# A minibinder for a FAS1 domain-containing protein

The target is a FAS1 domain-containing protein from Flavobacteriaceae.

Target sequence: MKLKSLLLVCLLTVFTVSAQKYTNTQTQPTTKEWKGLTFSSEKSIFQNIENADEFSKAWPLFKDGVIAEDAMLTAFVMVNSSFNELTKDEEESLFADSWKPFVTYHLIPGRVDSNALVKAVANGNGTAYFDTVLGQRLGVKEVNGKLVLFDGQGNTAEIIASDYYHKNGFFHVVNGLLMPASEK

Starting binder sequence: NQQEYEDRIDEFEVVLNKMYAIPYKKGVSEEFKEFLKEGQKKLEALLERLEQAVQNNAPPEEIEAIIEEIEEFIEEQEEEIEEYQEEDRERNQ

Predicted structure:
Amino acid sequence: MKLKSLLLVCLLTVFTVSAQKYTNTQTQPTTKEWKGLTFSSEKSIFQNIENADEFSKAWPLFKDGVIAEDAMLTAFVMVNSSFNELTKDEEESLFADSWKPFVTYHLIPGRVDSNALVKAVANGNGTAYFDTVLGQRLGVKEVNGKLVLFDGQGNTAEIIASDYYHKNGFFHVVNGLLMPASEK
Amino acid sequence: NQQEYEDRIDEFEVVLNKMYAIPYKKGVSEEFKEFLKEGQKKLEALLERLEQAVQNNAPPEEIEAIIEEIEEFIEEQEEEIEEYQEEDRERNQ
Repeated sequence: MKLKSLLLVCLLTVFTVSAQKYTNTQTQPTTKEWKGLTFSSEKSIFQNIENADEFSKAWPLFKDGVIAEDAMLTAFVMVNSSFNELTKDEEESLFADSWKPFVTYHLIPGRVDSNALVKAVANGNGTAYFDTVLGQRLGVKEVNGKLVLFDGQGNTAEIIASDYYHKNGFFHVVNGLLMPASEK
Repeated sequence: NQQEYEDRIDEFEVVLNKMYAIPYKKGVSEEFKEFLKEGQKKLEALLERLEQAVQNNAPPEEIEAIIEEIEEFIEEQEEEIEEYQEEDRERNQ
């Protein structure tokens, strides 16, 4: 009805927000701030968090070359306080020996924003599970209106900030660590 | 009606994310990874068109035509994926 008179305006807006969700064809980056940091859709996960004080422990885990260049991934990136649950020996072992399965356990394939997580939890009657890049599943549940990740080891990680773009998907900021099950 | 279209978009997003996950399974050939990448790009483009049409309140027949195109494409992709997985199981995977 009013659609005909809005056609010119709608055509101008068609190329704005939604064009980047499924295709990387826009010439302008999507940016979003968190704690004074500016994250950008033109950067990798590592490029977004390198040199950021809040991620000084995590950023080496996401260094370029660990993740395939064109992999469409949603990452759960942990802040430094997430590592407080580890002993010094556990932290050293993580970074020396087990970092690759650890990182890939915090990656899920695809473009999974917070809306998708909420809907998956609702459809799963309070709980949803996602295959990770590692191949083991991680869980997501809603606790007091917040999304909380969980593993099979009793660990949890709350999503404290969500829906940041990197050049091949999304990332979310968490305040905990998940651990894959040991094998071999 | 608008909610129905958004629900269909969500349904298709689940399929797309499953397609992103297959290449990470052990033993997937590079040839099949290339097939999946082509399919992912096609489905991404179709979903972008659908989302733009829904956001712009396009006529229902235009939206439904895009939905039908997506459904046909997904059917074709699922058949190819199932065929690959059957052949892979027979080869010892």

All structures and binding outcomes here are computed predictions, and none has been measured in an experiment.

## 1. Ala21→Tyr and Glu44→Met

Predicted binding after Ala21→Tyr and Glu44→Met is far weaker, so the starting design remains the current lead. Binder Ala21 rests against target Pro109, and binder Glu44 against target Tyr22, but the mutant cannot be placed reliably. Crowding at position 21 or lost charge at 44 could be responsible.

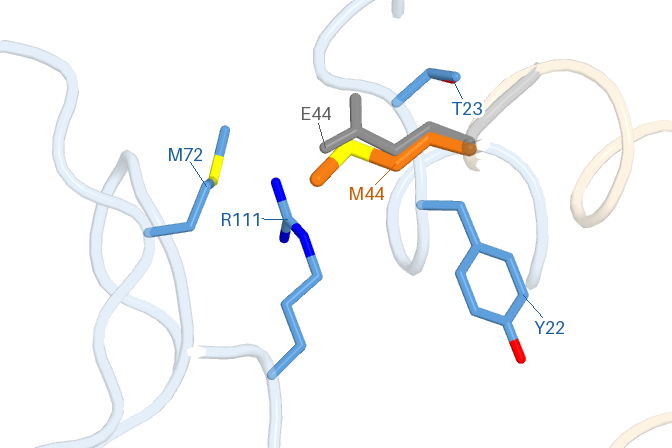
Glu44→Met overlaid on the earlier pose, with the old side chain gray, the new one orange, and target residues including Tyr22 and Arg111 blue. Dashes in these pictures mark polar contacts in a single prediction; the text counts only contacts that most of the models share.

## 2. Tyr24→Pro

Against the current lead, Tyr24→Pro is computed to bind much more weakly. Binder Tyr24 covers target Leu73, Pro109 and Val133, whereas the mutant finds no dependable binding position. Proline probably both uncovers this hydrophobic patch and distorts helix 1.

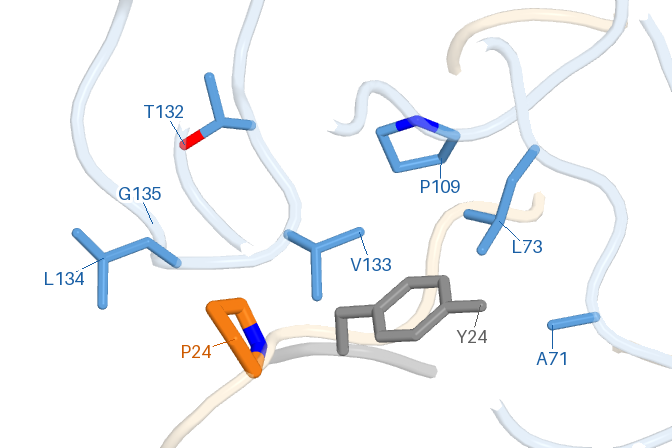
Tyr24→Pro overlaid on the earlier pose, near target Leu73, Pro109 and Val133.

## 3. Glu48→Asp and Glu51→Asp

The mutant carrying Glu48→Asp and Glu51→Asp is judged better in predicted binding and becomes the current lead. In binder helix 2, Glu48 touches target Ala19 and Thr23. Its shorter replacement meets target Gln20, Tyr22 and Thr23, and hydrogen-bonds to the Lys21–Thr23 backbone and the Thr23 side chain. Binder position 51 stays against target Tyr22. The new hydrogen bonds plausibly explain the gain, although neither substitution is tested alone.

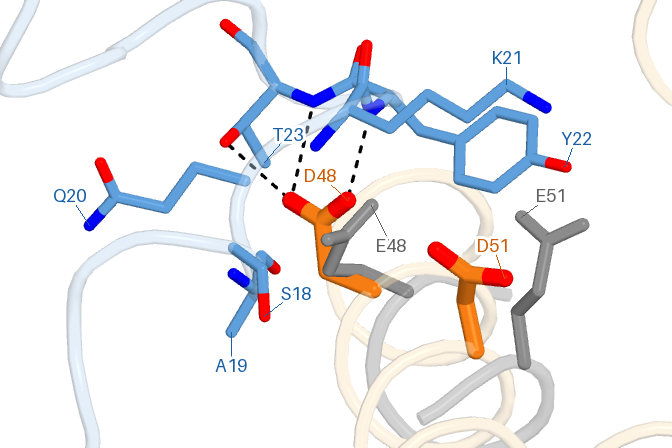
Glu48→Asp and Glu51→Asp beside target Ser18 through Thr23.

## 4. Leu47→Phe

In the Leu47→Phe mutant, modelled recognition of the target is far poorer. Binder Leu47 lies against target Tyr22, but with phenylalanine no convincing complex emerges. Both side chains are hydrophobic, which suggests that the ring's size or shape is the difficulty.

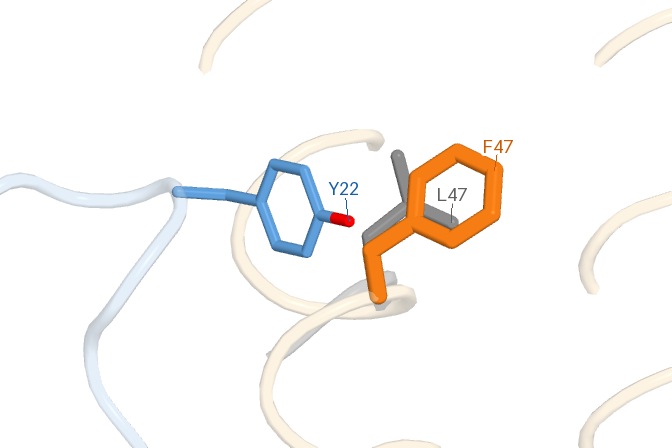
Leu47→Phe overlaid on the earlier pose, beside target Tyr22.

## 5. Tyr24→Arg

Relative to the current lead, Tyr24→Arg is predicted to strongly disfavor complex formation. The tyrosine contacts target Pro109 and Val133, while arginine finds no lasting partner. Binder Asp51 also loses target Tyr22. Since arginine suits helices well, the loss of aromatic packing is a likely factor common to this result and the proline one.

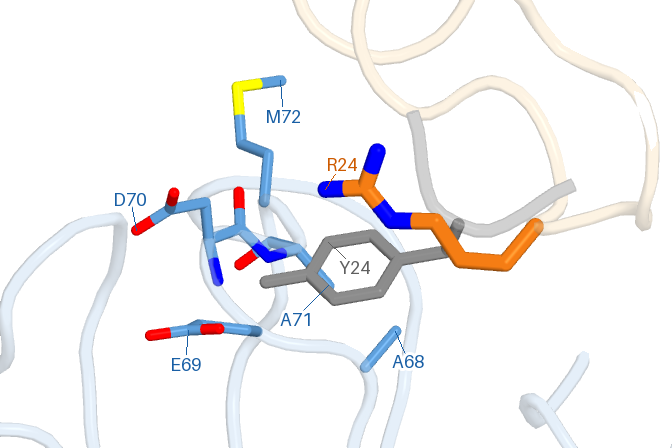
Tyr24→Arg near target Ala68 through Met72, with the old binder overlaid on the new pose.

## 6. Glu13→Gln

With Glu13→Gln, the computed interaction is reinforced, and the substitution is kept. Glu13, in binder helix 1, forms a salt bridge with target Lys21 and a hydrogen bond with target Tyr22. Glutamine gives up both, stays against Tyr22 and adds target Arg111, while binder Asp10 loses its packing against target Lys119. A neutral amide may suit this site, but the contacts alone do not explain the gain.

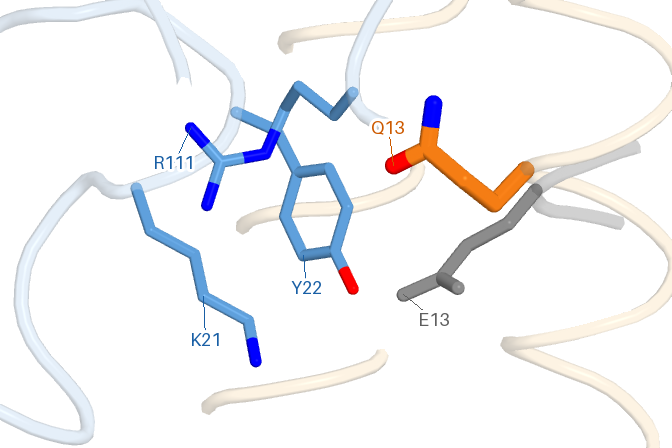
Glu13→Gln among target Lys21, Tyr22 and Arg111.

## 7. Asp48→Glu and Asp51→Glu

Binding after Asp48→Glu and Asp51→Glu is predicted to be stronger, giving a new lead. Binder position 48 trades its hydrogen bonds for contact with target Thr25. Binder Glu51 keeps target Tyr22, adds Gln20 and takes over the bonds to the backbone of Lys21 and Tyr22. Binder Asp10 gains a salt bridge with target Lys21.

This reverses mutant 3, leaving Gln13 as the only change from the start. The preferred length of these acids may therefore depend on residue 13.

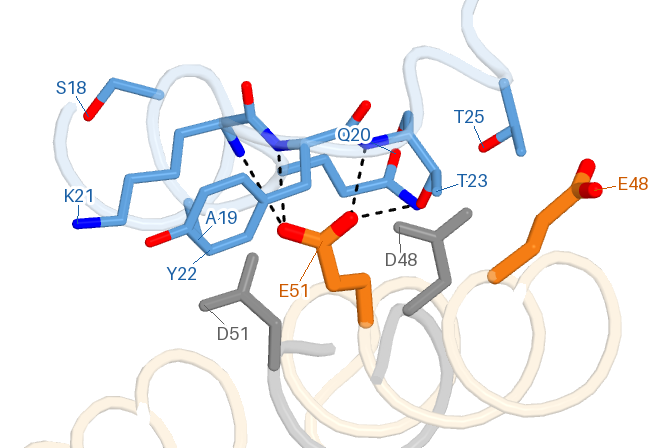
Asp48→Glu and Asp51→Glu beside target Ser18 through Thr23, and Thr25.

## 8. Gln2→Met and Asn17→Trp

Compared with the current lead, Gln2→Met with Asn17→Trp gives far weaker predicted binding. Binder Gln2 has no persistent target contact, whereas Asn17 sits against target Gly110 and hydrogen-bonds to the Arg111 backbone. The mutant's placement is uncertain. A bulky indole so close to the target backbone is the likelier cause, though it is not isolated.

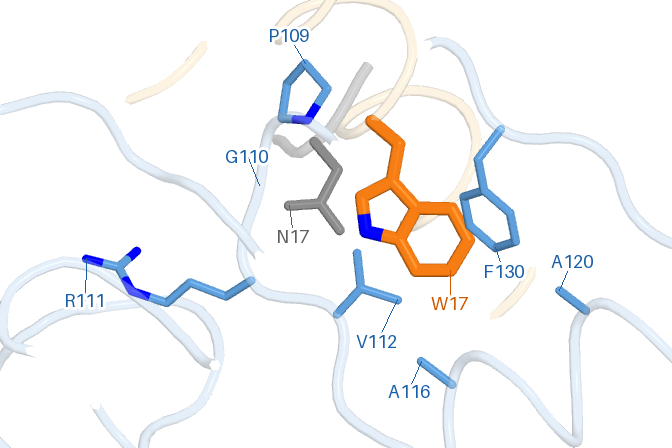
Asn17→Trp near target Pro109, Gly110, Arg111 and Val112.

## 9. Asn17→Gln

The Asn17→Gln mutant is judged much worse in computed binding. The longer amide bonds to the backbone of target Pro109 in place of Arg111 and leaves Gly110. Salt bridges from binder Asp7 to target Lys119 and binder Asp10 to target Lys21 disappear, as does binder Glu48's contact with target Thr25, although Asp10 regains packing against Lys119. One extra methylene appears enough to disturb the wider fit.

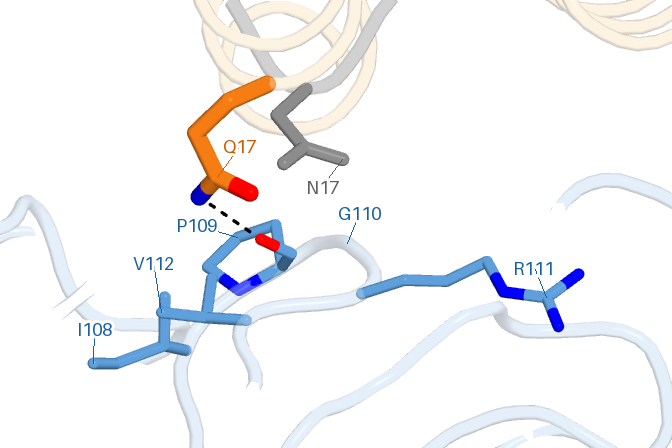
Asn17→Gln beside target Ile108 through Val112.

## 10. Asp10→Leu

In the Asp10→Leu mutant, recognition is expected to be far poorer. Binder Asp10 forms salt bridges with target Lys21 and Lys119, while leucine only leans on target Ala116 and Lys119. The binder shifts, its Tyr20 leaving target Pro109 and its Glu51 losing the bond to the target Lys21 backbone. Hydrophobic contact seems a poor exchange for a charge between two lysines.

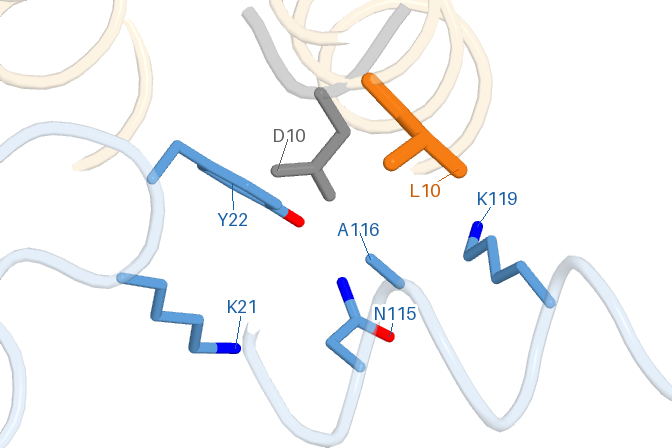
Asp10→Leu near target Lys21, Ala116 and Lys119.

## 11. Asp10→Gln and Ala21→Lys

Together, Asp10→Gln and Ala21→Lys are predicted to sharply disfavor complex formation. In the lead, binder Asp10 pairs with target Lys21 and Lys119, and binder Ala21 meets target Pro109. The mutant has no well-defined placement. Either the lost acid or a long cation in alanine's place could account for this.

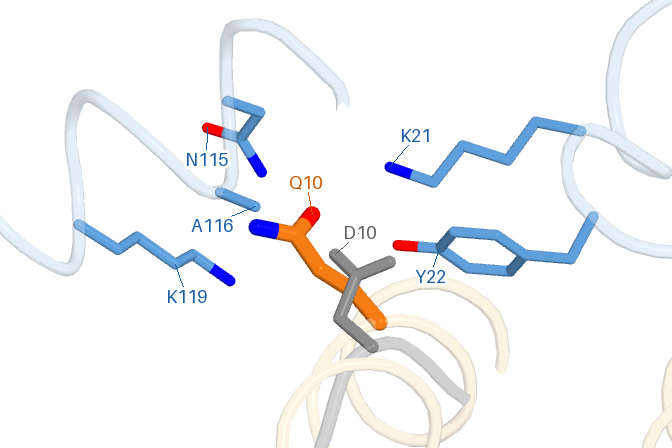
Asp10→Gln overlaid on the earlier pose, near target Lys21 and Lys119.

## 12. Gln52→Glu

Under Gln52→Glu, the modelled interaction is essentially undisturbed, and the lead keeps glutamine. Binder Gln52 only grazes target Thr25, and glutamate makes no consistent contact, so the position appears peripheral. A new hydrogen bond from binder Gln55 to the target Ser18 backbone brings no evident benefit.

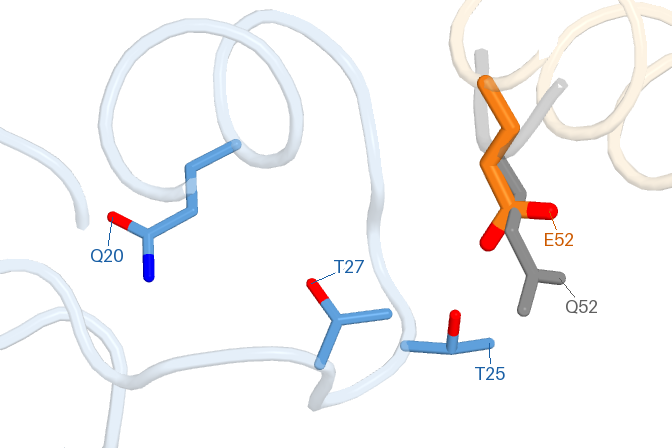
Gln52→Glu near target Gln20, Thr25 and Thr27.

## 13. Leu47→Tyr and Glu51→Leu

Computed binding after Leu47→Tyr and Glu51→Leu is much weaker. Binder position 47 still meets target Tyr22, but the binder moves. Its Leu51 touches target Thr16 and Ala19, replacing glutamate's packing and hydrogen bonds along target Gln20–Tyr22. Leucine's side chain cannot accept such bonds, though the ring at 47 may also contribute, as mutant 4 suggests.

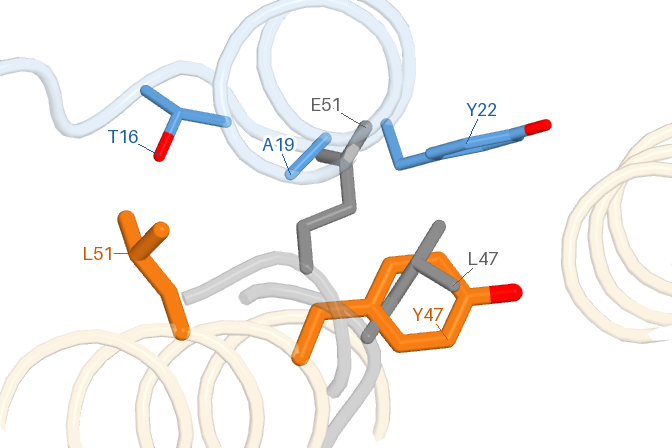
Leu47→Tyr and Glu51→Leu near target Thr16, Ala19 and Tyr22, with the old binder overlaid on the new pose.

## 14. Gln55→Ala

Against the current lead, Gln55→Ala is predicted to bind more strongly, and it is carried forward. Gln55, in binder helix 2, rests on target Thr16, whereas alanine just brushes target Ala19 and Gln20. Binder Leu47 gains contact with target Thr23. The smaller side chain may let this target segment settle better along the helix.

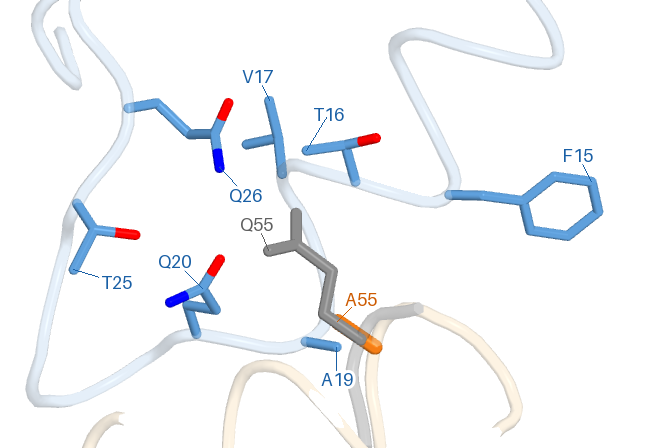
Gln55→Ala near target Thr16, Ala19 and Gln20.

## 15. Gln13→Phe and Leu47→Tyr

The mutant combining Gln13→Phe and Leu47→Tyr is judged far worse in predicted binding. Binder position 13 keeps target Tyr22 but loses its packing and the hydrogen bond it now makes with target Arg111. Binder position 47 stays against target Thr23.

The binder shifts, and its Val54 reaches target Phe15. Its Glu44 loses a salt bridge with target Arg111, and its Glu48 and Glu51 lose target Thr23 and Gln20, respectively. Either new ring could cause the displacement.

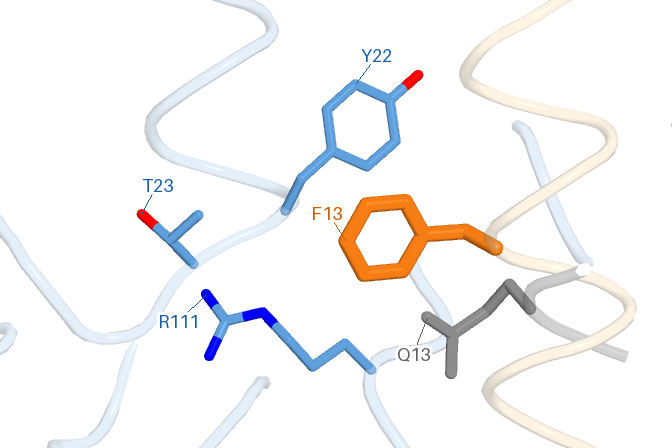
Gln13→Phe beside target Tyr22, Thr23 and Arg111.

## What the target wants from a binder

The best design is mutant 14, which differs from the start only by Glu13→Gln and Gln55→Ala. It is predicted to bind far better than the start, with a confidently modelled interface.

Final sequence: NQQEYEDRIDEFQVVLNKMYAIPYKKGVSEEFKEFLKEGQKKLEALLERLEQAVANNAPPEEIEAIIEEIEEFIEEQEEEIEEYQEEDRERNQ

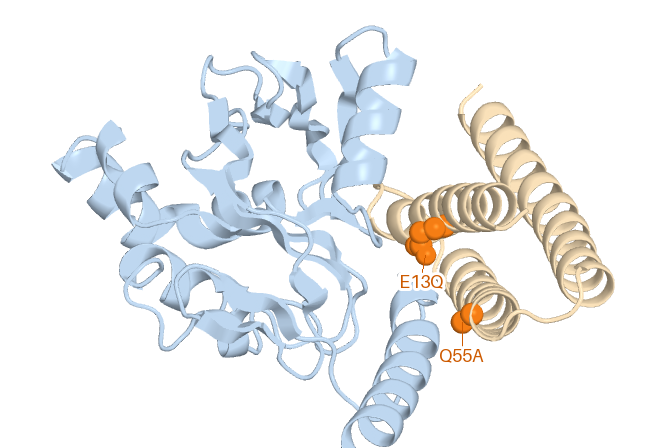
The final complex, with the target pale blue, the binder pale orange, and side chains that differ from the start as orange spheres.

On binder helix 1, the predictions favor an acid at position 10 between target Lys21 and Lys119, supported by binder Asp7. They prefer neutral glutamine at 13, against target Tyr22 and Arg111, and the short amide of asparagine at 17, bonded to the target Arg111 backbone. The binder's aromatic Tyr20 and Tyr24 and small Ala21 gather around target Pro109.

On helix 2, they favor leucine at 47, alanine at 55, and an acid that reaches the target Lys21–Thr23 backbone. Binder Glu51 fills that role in the final design, while Glu48 meets target Thr23 and Thr25 and Glu44 pairs with target Arg111.

The predictions argue against removing the charge at binder position 10, lengthening 17, losing the ring at 24 or adding one at 47. Large residues at 21 and hydrophobic ones at 13, 44 or 51 also look unfavorable, but that evidence comes only from paired substitutions.